# Changing a minibinder against a Sharonstreetvirus phage protein

Our target was a phage protein from Sharonstreetvirus, or possibly one domain of it.

Target sequence: MPKLTRIYVKVTADEVMGIHTDNSGMQFSLGVVMAQVFEMEIGETPFLLAVHLATNGHKYVVTDVRSGCQWPDHIQQAHFHDEQGRKLGLVAAAKQYVDDYLTRAARNQAGPMKVAARIVSWPPIRDALVEAEVIEPDEIYPVIE

Starting binder: MSLEERILEFAYFQFGPESNLERILKSYKEEFGGSKEDVLYDVADDVAGFMKLQDSDEESYEDLFDEVKDFLKSSEEFRKIFS

Modelled complex:
Amino acid sequence: MPKLTRIYVKVTADEVMGIHTDNSGMQFSLGVVMAQVFEMEIGETPFLLAVHLATNGHKYVVTDVRSGCQWPDHIQQAHFHDEQGRKLGLVAAAKQYVDDYLTRAARNQAGPMKVAARIVSWPPIRDALVEAEVIEPDEIYPVIE
Amino acid sequence: MSLEERILEFAYFQFGPESNLERILKSYKEEFGGSKEDVLYDVADDVAGFMKLQDSDEESYEDLFDEVKDFLKSSEEFRKIFS
């Protein structure tokens, strides 16, 4: 059975999940998902990523663990197969989705490094968790074994 | 929510709290490159996908894609960046 890690995600505002407002006035919700966590290097920067079911649907998505922010799209049916038609596990499918995204970005020579820079710029979800009193200011998050 | 507000919500989650239409378009141009039509397609695809994942909407992906693409194409920000 694959190891599942409990992570927080920052998602669009949902009254059932509870609504938070940041200093810009933008509303969002904080969710909890059970995810498979994996590492991936993007543009020479290592990232900790998570693959899980989206909070609002039946689609698998990739989330950046530090920020809790989802990559823009969901994992497609084609990502669950390699070039030989052999079925892939969930983490392998997630990596293929990320690779396909980066291949599209590589149409611009610096594209993958710019994607990495954008993800690095996402605010850490820890700040939102502290503000929402979900964790204490001195509490460590994420805690990945 | 208006179409523009929904696009700016996408921008918030992808680029942070002080993002705007100009930042979305510039970043996609810089990240993915290609023609101005490629940039419109890439932004509209990601924004429509984001909107489709939001709960309770009954909008089709194709309608969302077309609406976002047309909105961005007609924007002052797009004209400025690709003039």

Every structure and every effect on binding here was predicted by computer, not measured.

## 1. Position 45

We begin in the binder's third helix, where D to Q at position 45 was expected to enhance affinity. The aspartate had sat close to the target's D73, putting two negative charges together. The neutral glutamine only brushed the target's D73 and R104, so the gain probably came from relieving that repulsion. Q45 was carried forward.

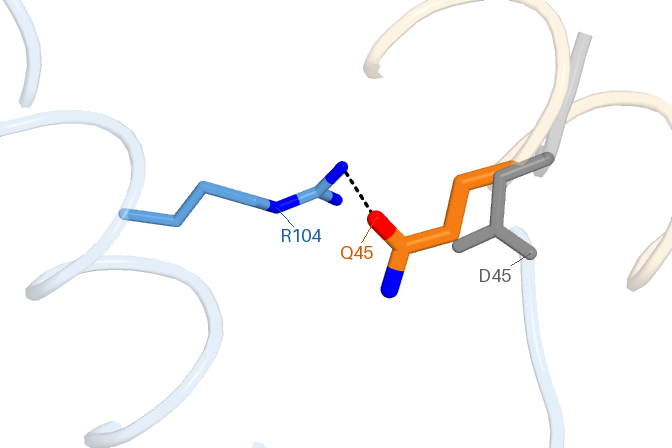
D to Q at position 45 near target R104, with the old side chain gray, the new one orange and the target's residues blue. Dashes in these pictures mark polar contacts in a single prediction; the description keeps to bonds found in a majority of the models.

## 2. Positions 32, 34 and 46

This variant combined F to Q at position 32, G to E at position 34 and D to I at position 46, and was predicted to bind far worse than the best design so far. Binder F32 had rested against target Y101, R104 and A105, while G34 grazed target R107. Binder D46 had hydrogen-bonded to Y101 and formed a salt bridge with R104. The variant could not be placed reliably, and we cannot single out one change.

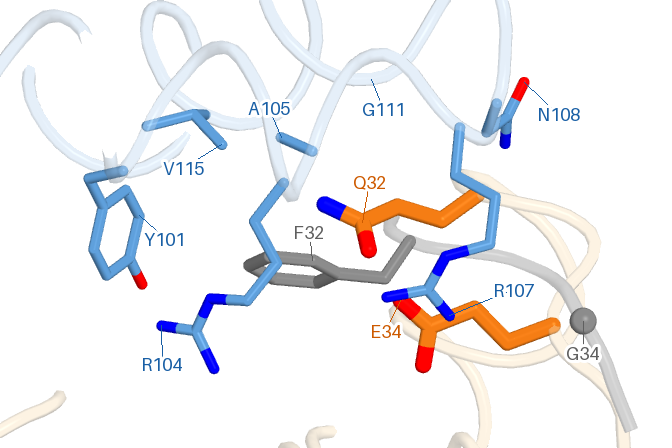
F to Q at position 32 and G to E at position 34, overlaid on the earlier pose near target Y101, R104, A105 and R107.

## 3. Positions 12, 31 and 50

Together, Y to F at position 12, E to W at position 31 and F to L at position 50 were expected to hurt badly. The new contacts were uncertain, but consider what went missing. Phenylalanine lacked the hydroxyl of binder Y12, which had hydrogen-bonded to target K10 and D22. Tryptophan could not keep E31's salt bridge to target R118, and leucine replaced a ring lying against target T12. Any of these may have mattered.

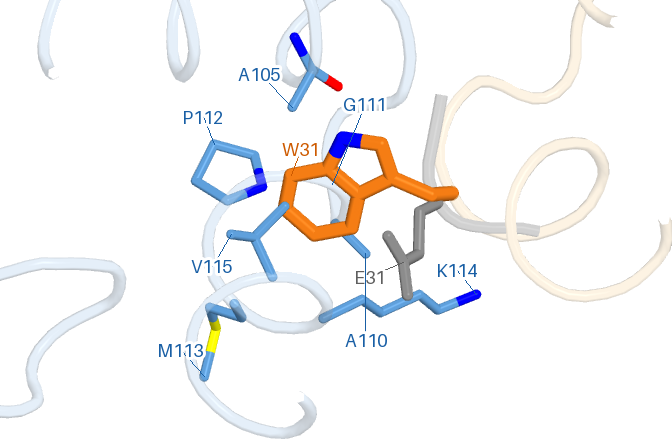
E to W at position 31, overlaid on the earlier pose near target G111, K114 and V115.

## 4. Position 12

On its own, Y to G at position 12 was expected to reduce affinity sharply. Besides making hydrogen bonds, this first-helix tyrosine had nestled against target K10, D22 and M26. No dependable complex emerged, plausibly because glycine had no side chain to reach that patch and may also have loosened the helix.

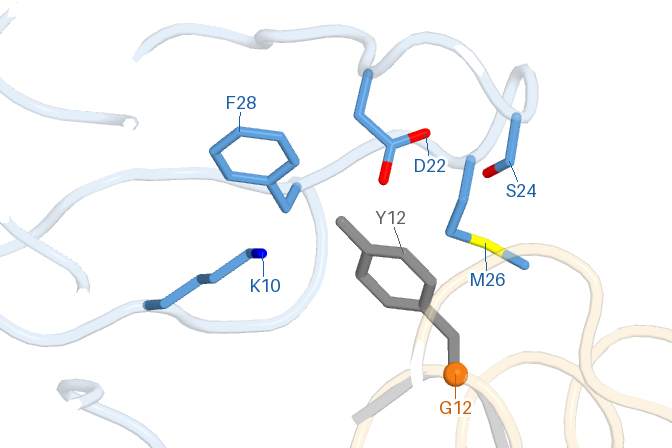
Y to G at position 12, overlaid on the earlier pose near target K10, D22 and M26.

## 5. Position 9

What about E to Q at position 9? That variant was expected to be a much weaker binder. The glutamate had leaned on target T12, and where the glutamine sat was unclear. The two are nearly the same size, and no salt bridge had been seen here, so the contacts did not explain the result.

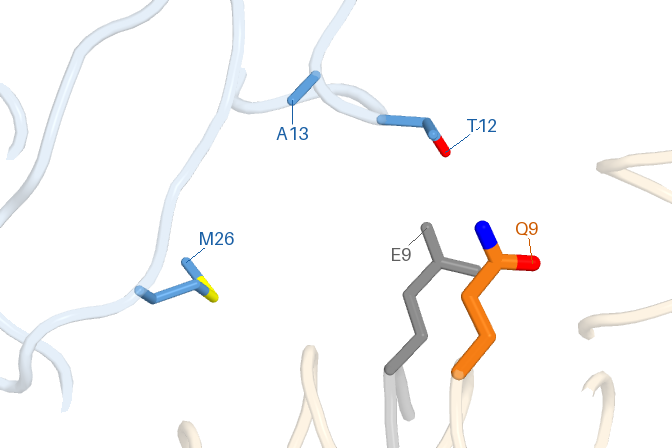
E to Q at position 9, with target T12, A13 and M26.

## 6. Positions 15, 30 and 38

With F to L at position 15, E to S at position 30 and D to N at position 38, the design was predicted to bind far worse. On the target, R118 had supported the phenylalanine, N108 had shared a backbone hydrogen bond with the glutamate, and R107 had lightly touched the aspartate. Losing a ring and negative charge near arginines may have been costly, though there was no trustworthy structure to check.

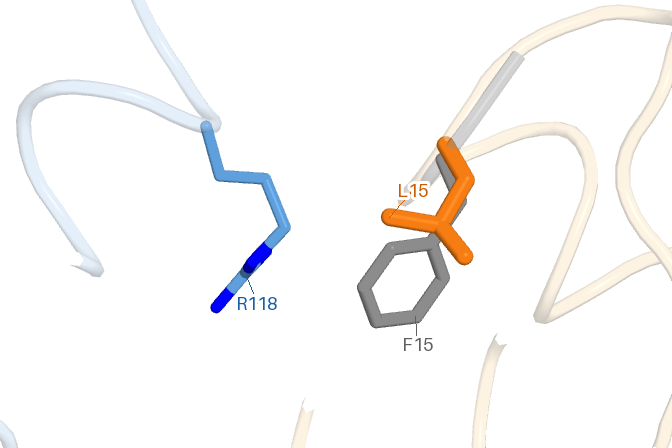
F to L at position 15, overlaid on the earlier pose beside target R118.

## 7. Position 42

Next came D to F at position 42, which was expected to hurt severely. The aspartate had formed salt bridges from the third helix to target R104 and R107. The variant found no convincing placement, and the likely reason is that a bulky, uncharged ring could not replace that charge pairing.

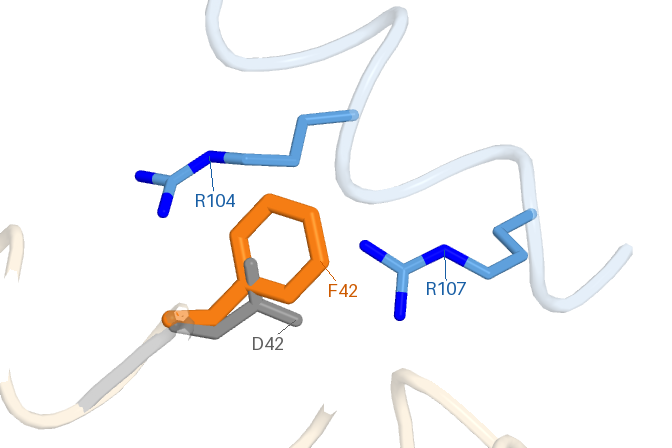
D to F at position 42, overlaid on the earlier pose beside target R104 and R107.

## 8. Positions 30 and 53

Pairing E to Q at position 30 with L to F at position 53 was expected to reduce affinity greatly. Binder E30 had made a backbone hydrogen bond with target N108, while L53 had fitted among target K59, V61, D73 and H74. A ring may have crowded that site, but the new arrangement was unresolved and neither change was tried alone.

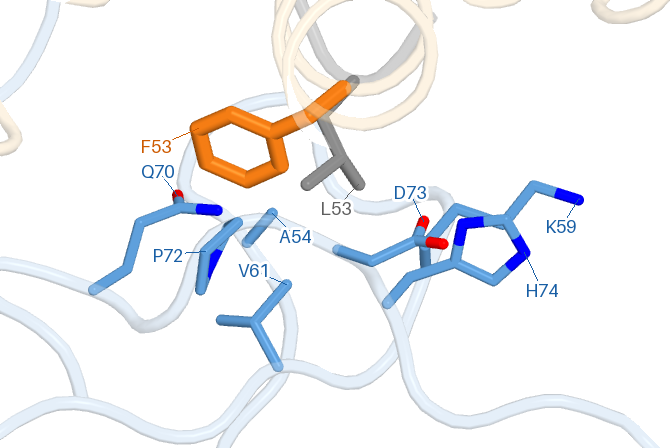
L to F at position 53, overlaid on the earlier pose among target K59, V61, D73 and H74.

## 9. Positions 9 and 49

After E to S at position 9 and G to S at position 49, a much weaker binder was expected. The first change shortened a side chain that had met target T12. The second added one where glycine had skimmed target P72 and D73. Without a reliable complex, lost contact and crowding both remained possible.

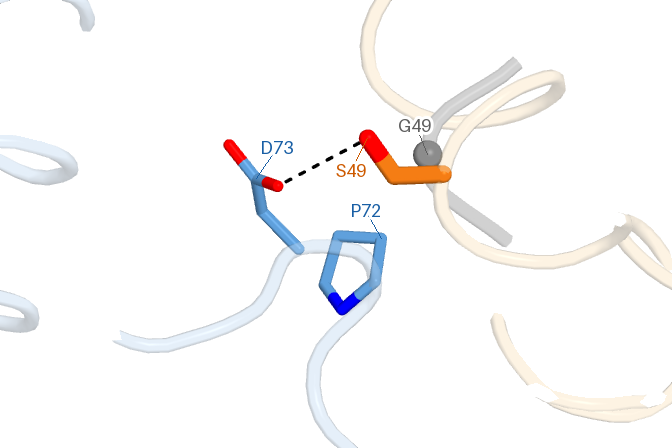
G to S at position 49, with target P72 and D73.

## 10. Positions 30, 50 and 54

Here we had E to M at position 30, F to L at position 50 and Q to N at position 54, a combination predicted to bind far worse. Binder F50 and Q54 had both touched target T12, the glutamine also through a hydrogen bond, and smaller replacements may have fallen short. The model was too uncertain to say whether position 30 kept its backbone bond with target N108.

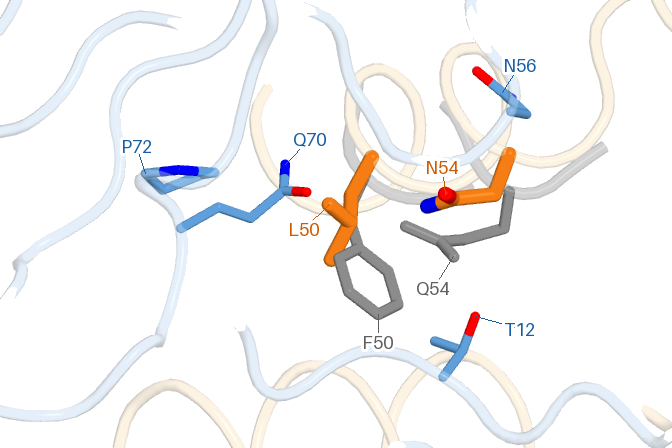
Q to N at position 54 and F to L at position 50, overlaid on the earlier pose near target T12, N56, Q70 and P72.

## 11. Positions 32 and 46

The changes F to L at position 32 and D to Y at position 46 were expected to hurt a great deal. Both original residues had engaged target R104, the ring by packing and the acid through a salt bridge. No clear binding mode remained. Tyrosine gave up the charge and may have been too large beside target P72, but the leucine could also have contributed.

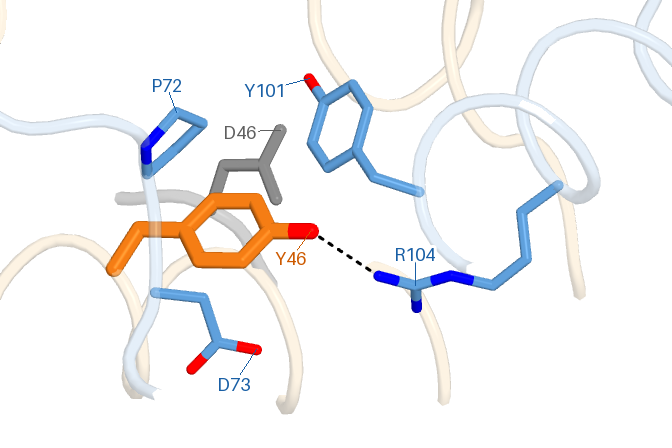
D to Y at position 46, with target P72, D73, Y101 and R104.

## 12. Position 31

Now take E to R at position 31, in the second helix. This variant was expected to be a far weaker binder. The glutamate had lain against target K114 and formed a salt bridge with target R118. Although the arginine could not be located with confidence, a positive charge between those positive neighbors would presumably have been repelled.

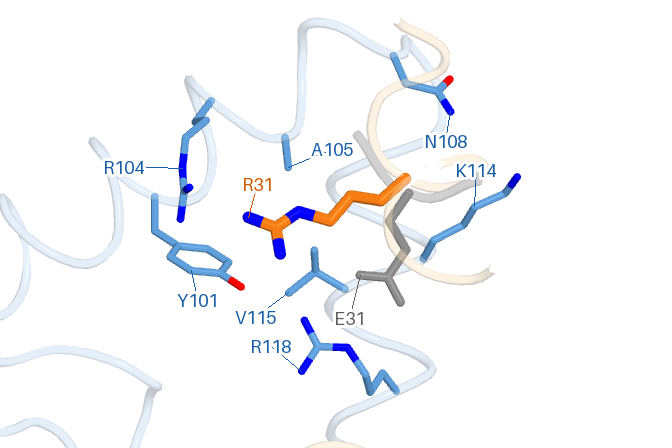
E to R at position 31, overlaid on the earlier pose near target K114, V115 and R118.

## 13. Position 12

Changing Y to T at position 12 was expected to reduce affinity steeply, and left the binder's placement in doubt. Threonine kept a hydroxyl, but on a short, branched side chain. It probably could not span the distance to target K10, D22 and M26 as tyrosine had. Taken with the glycine result, this suggested that reach mattered here.

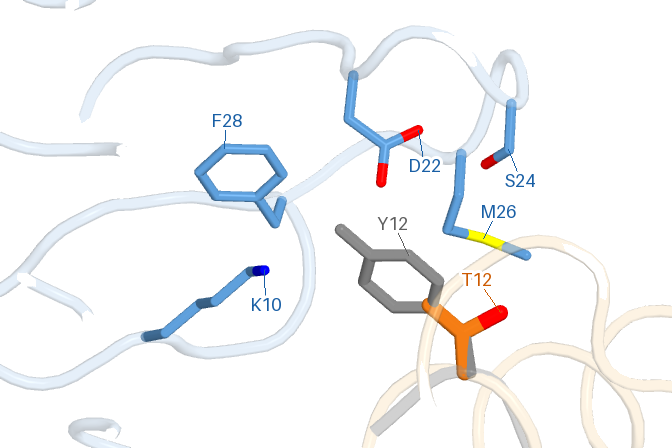
Y to T at position 12, overlaid on the earlier pose near target K10, D22 and M26.

## 14. Positions 50 and 53

With F to W at position 50 and L to T at position 53, the design was predicted to bind far better. Threonine retained leucine's contacts with target N56, K59, V61 and H74, stopped packing against D73, and added a hydrogen bond to target Q70. Tryptophan only grazed target T12, Q70 and D73, whereas phenylalanine had pressed against T12 and shared a backbone bond with target P72.

Elsewhere, binder K52 gained contacts with target N56 and K59, and binder D42 settled against target R104. A small polar residue may have suited this largely polar site and let the helix seat better, but the credit belonged to the pair. Both changes were kept.

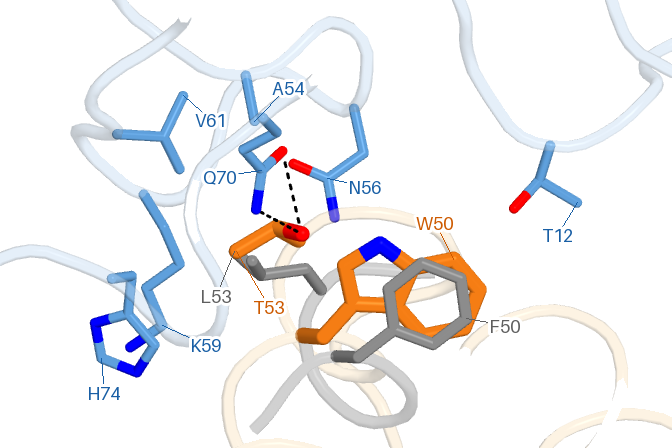
L to T at position 53 and F to W at position 50, with target T12, N56, K59, V61, Q70 and H74.

## 15. Positions 12, 15 and 55

Together, Y to K at position 12, F to Y at position 15 and D to S at position 55 were expected to help. Lysine lost tyrosine's hydrogen bond to target D22 but still reached target M26, consistent with a need for length. Binder Y15 stayed against target R118, and S55 preserved the backbone bond with target N56.

Meanwhile, binder F13 picked up target M26 and binder P17 met target S24 and G25, while binder Q54 let go of target T12. Perhaps the broader packing outweighed the losses. All three changes entered the best design so far, their separate effects unknown.

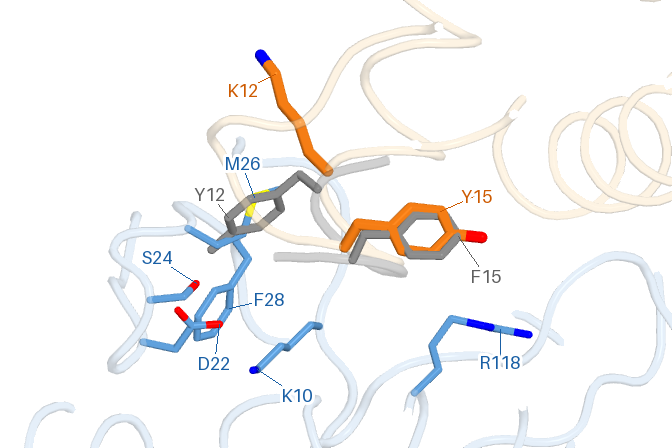
Y to K at position 12 and F to Y at position 15, with target D22, M26 and R118.

## 16. Position 31

On this updated background, E to R at position 31 was expected to hurt badly once more. The glutamate had still been paired with target R118, alongside K114 and V115. Again no credible complex formed in the model, which supported the idea that this basic patch disfavored another positive charge.

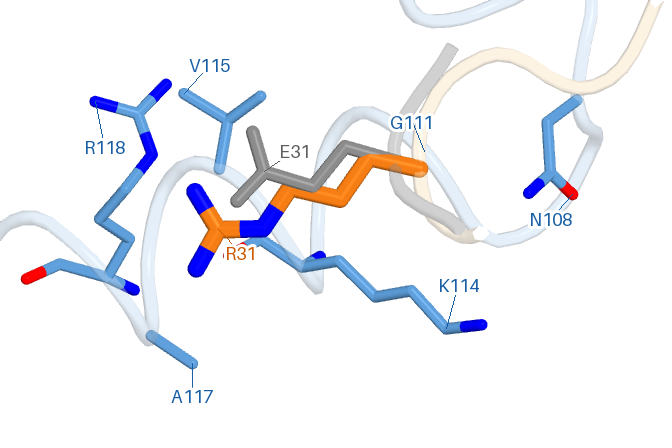
E to R at position 31, overlaid on the earlier pose beside target K114, V115 and R118.

## 17. Positions 32 and 42

A variant carrying F to L at position 32 and D to H at position 42 was expected to be a much weaker binder. Its contacts could not be established. Leucine may have covered target Y101, R104 and A105 less fully than the ring had, and histidine lacked the negative charge that had paired with target R104 and R107.

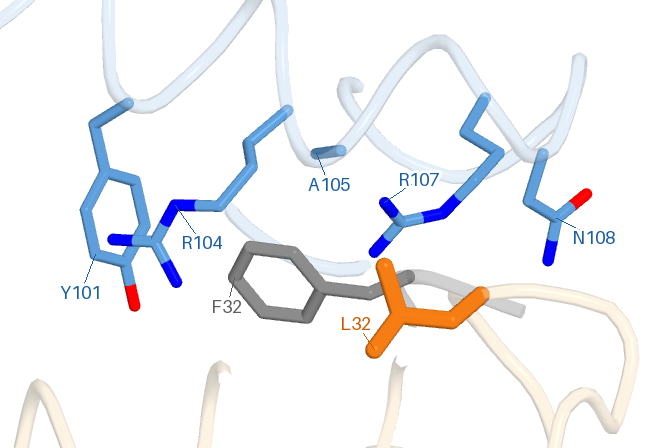
F to L at position 32, overlaid on the earlier pose near target Y101, R104 and A105.

## 18. Positions 34 and 42

With G to A at position 34 and D to G at position 42, the design was predicted to bind far worse and had no well-defined position on the target. The salt bridges from binder D42 to target R104 and R107 could no longer form, a loss shared by every replacement there. Alanine may also have strained the binder's loop, where glycine had just reached R107.

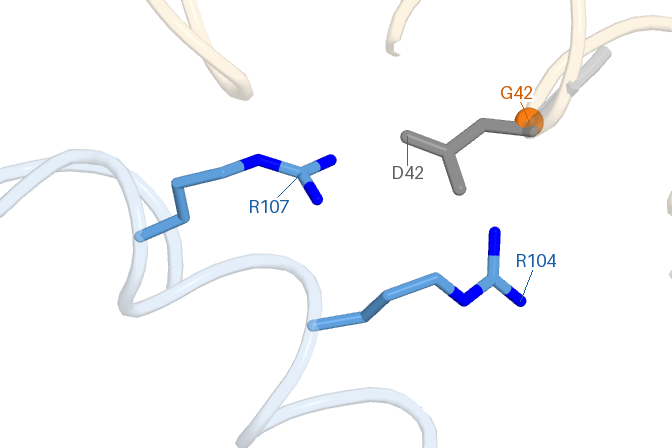
D to G at position 42, overlaid on the earlier pose beside target R104 and R107.

## What the target wanted

The best design overall was variant 15, predicted to bind far better than the start, in a confidently modelled complex. It differed from the start by K12, Y15, Q45, W50, T53 and S55.

Final binder: MSLEERILEFAKFQYGPESNLERILKSYKEEFGGSKEDVLYDVAQDVAGWMKTQSSDEESYEDLFDEVKDFLKSSEEFRKIFS

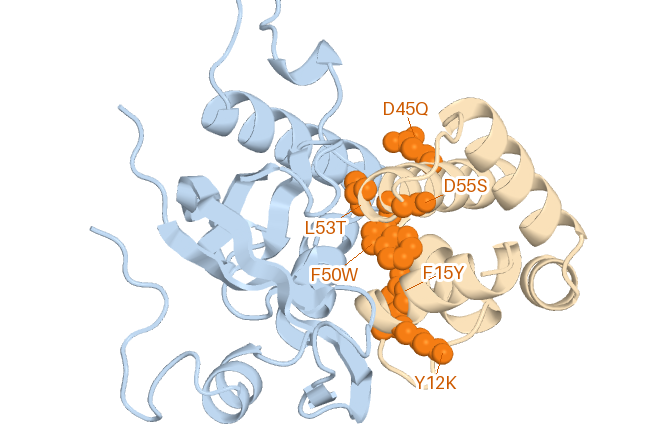
The final complex, with the target pale blue, the binder pale orange and side chains that differ from the start as orange spheres.

So what should we take away? The predictions favored acids facing the target's arginines: binder E31 at R118, D42 at R104 and R107, and, on less direct evidence, D46 at R104. Beside target D73, they preferred neutral glutamine to aspartate at position 45.

Aromatic residues supplied much of the modelled packing, with binder F13 against target K10, V11, T12, M26 and F28, binder Y15 against target R118, and binder F32 against target Y101, R104 and A105. Binder Q14 hydrogen-bonded to target Q70, R118 and W122, though neither it nor F13 was varied. The predictions also favored a long side chain at position 12, reaching target M26, and a small, polar threonine at 53 together with tryptophan at 50.

They argued against reversing the charge at 31, removing the acid at 42, or putting a short residue at 12. They also favored keeping glutamate at 9, where even glutamine was expected to hurt greatly.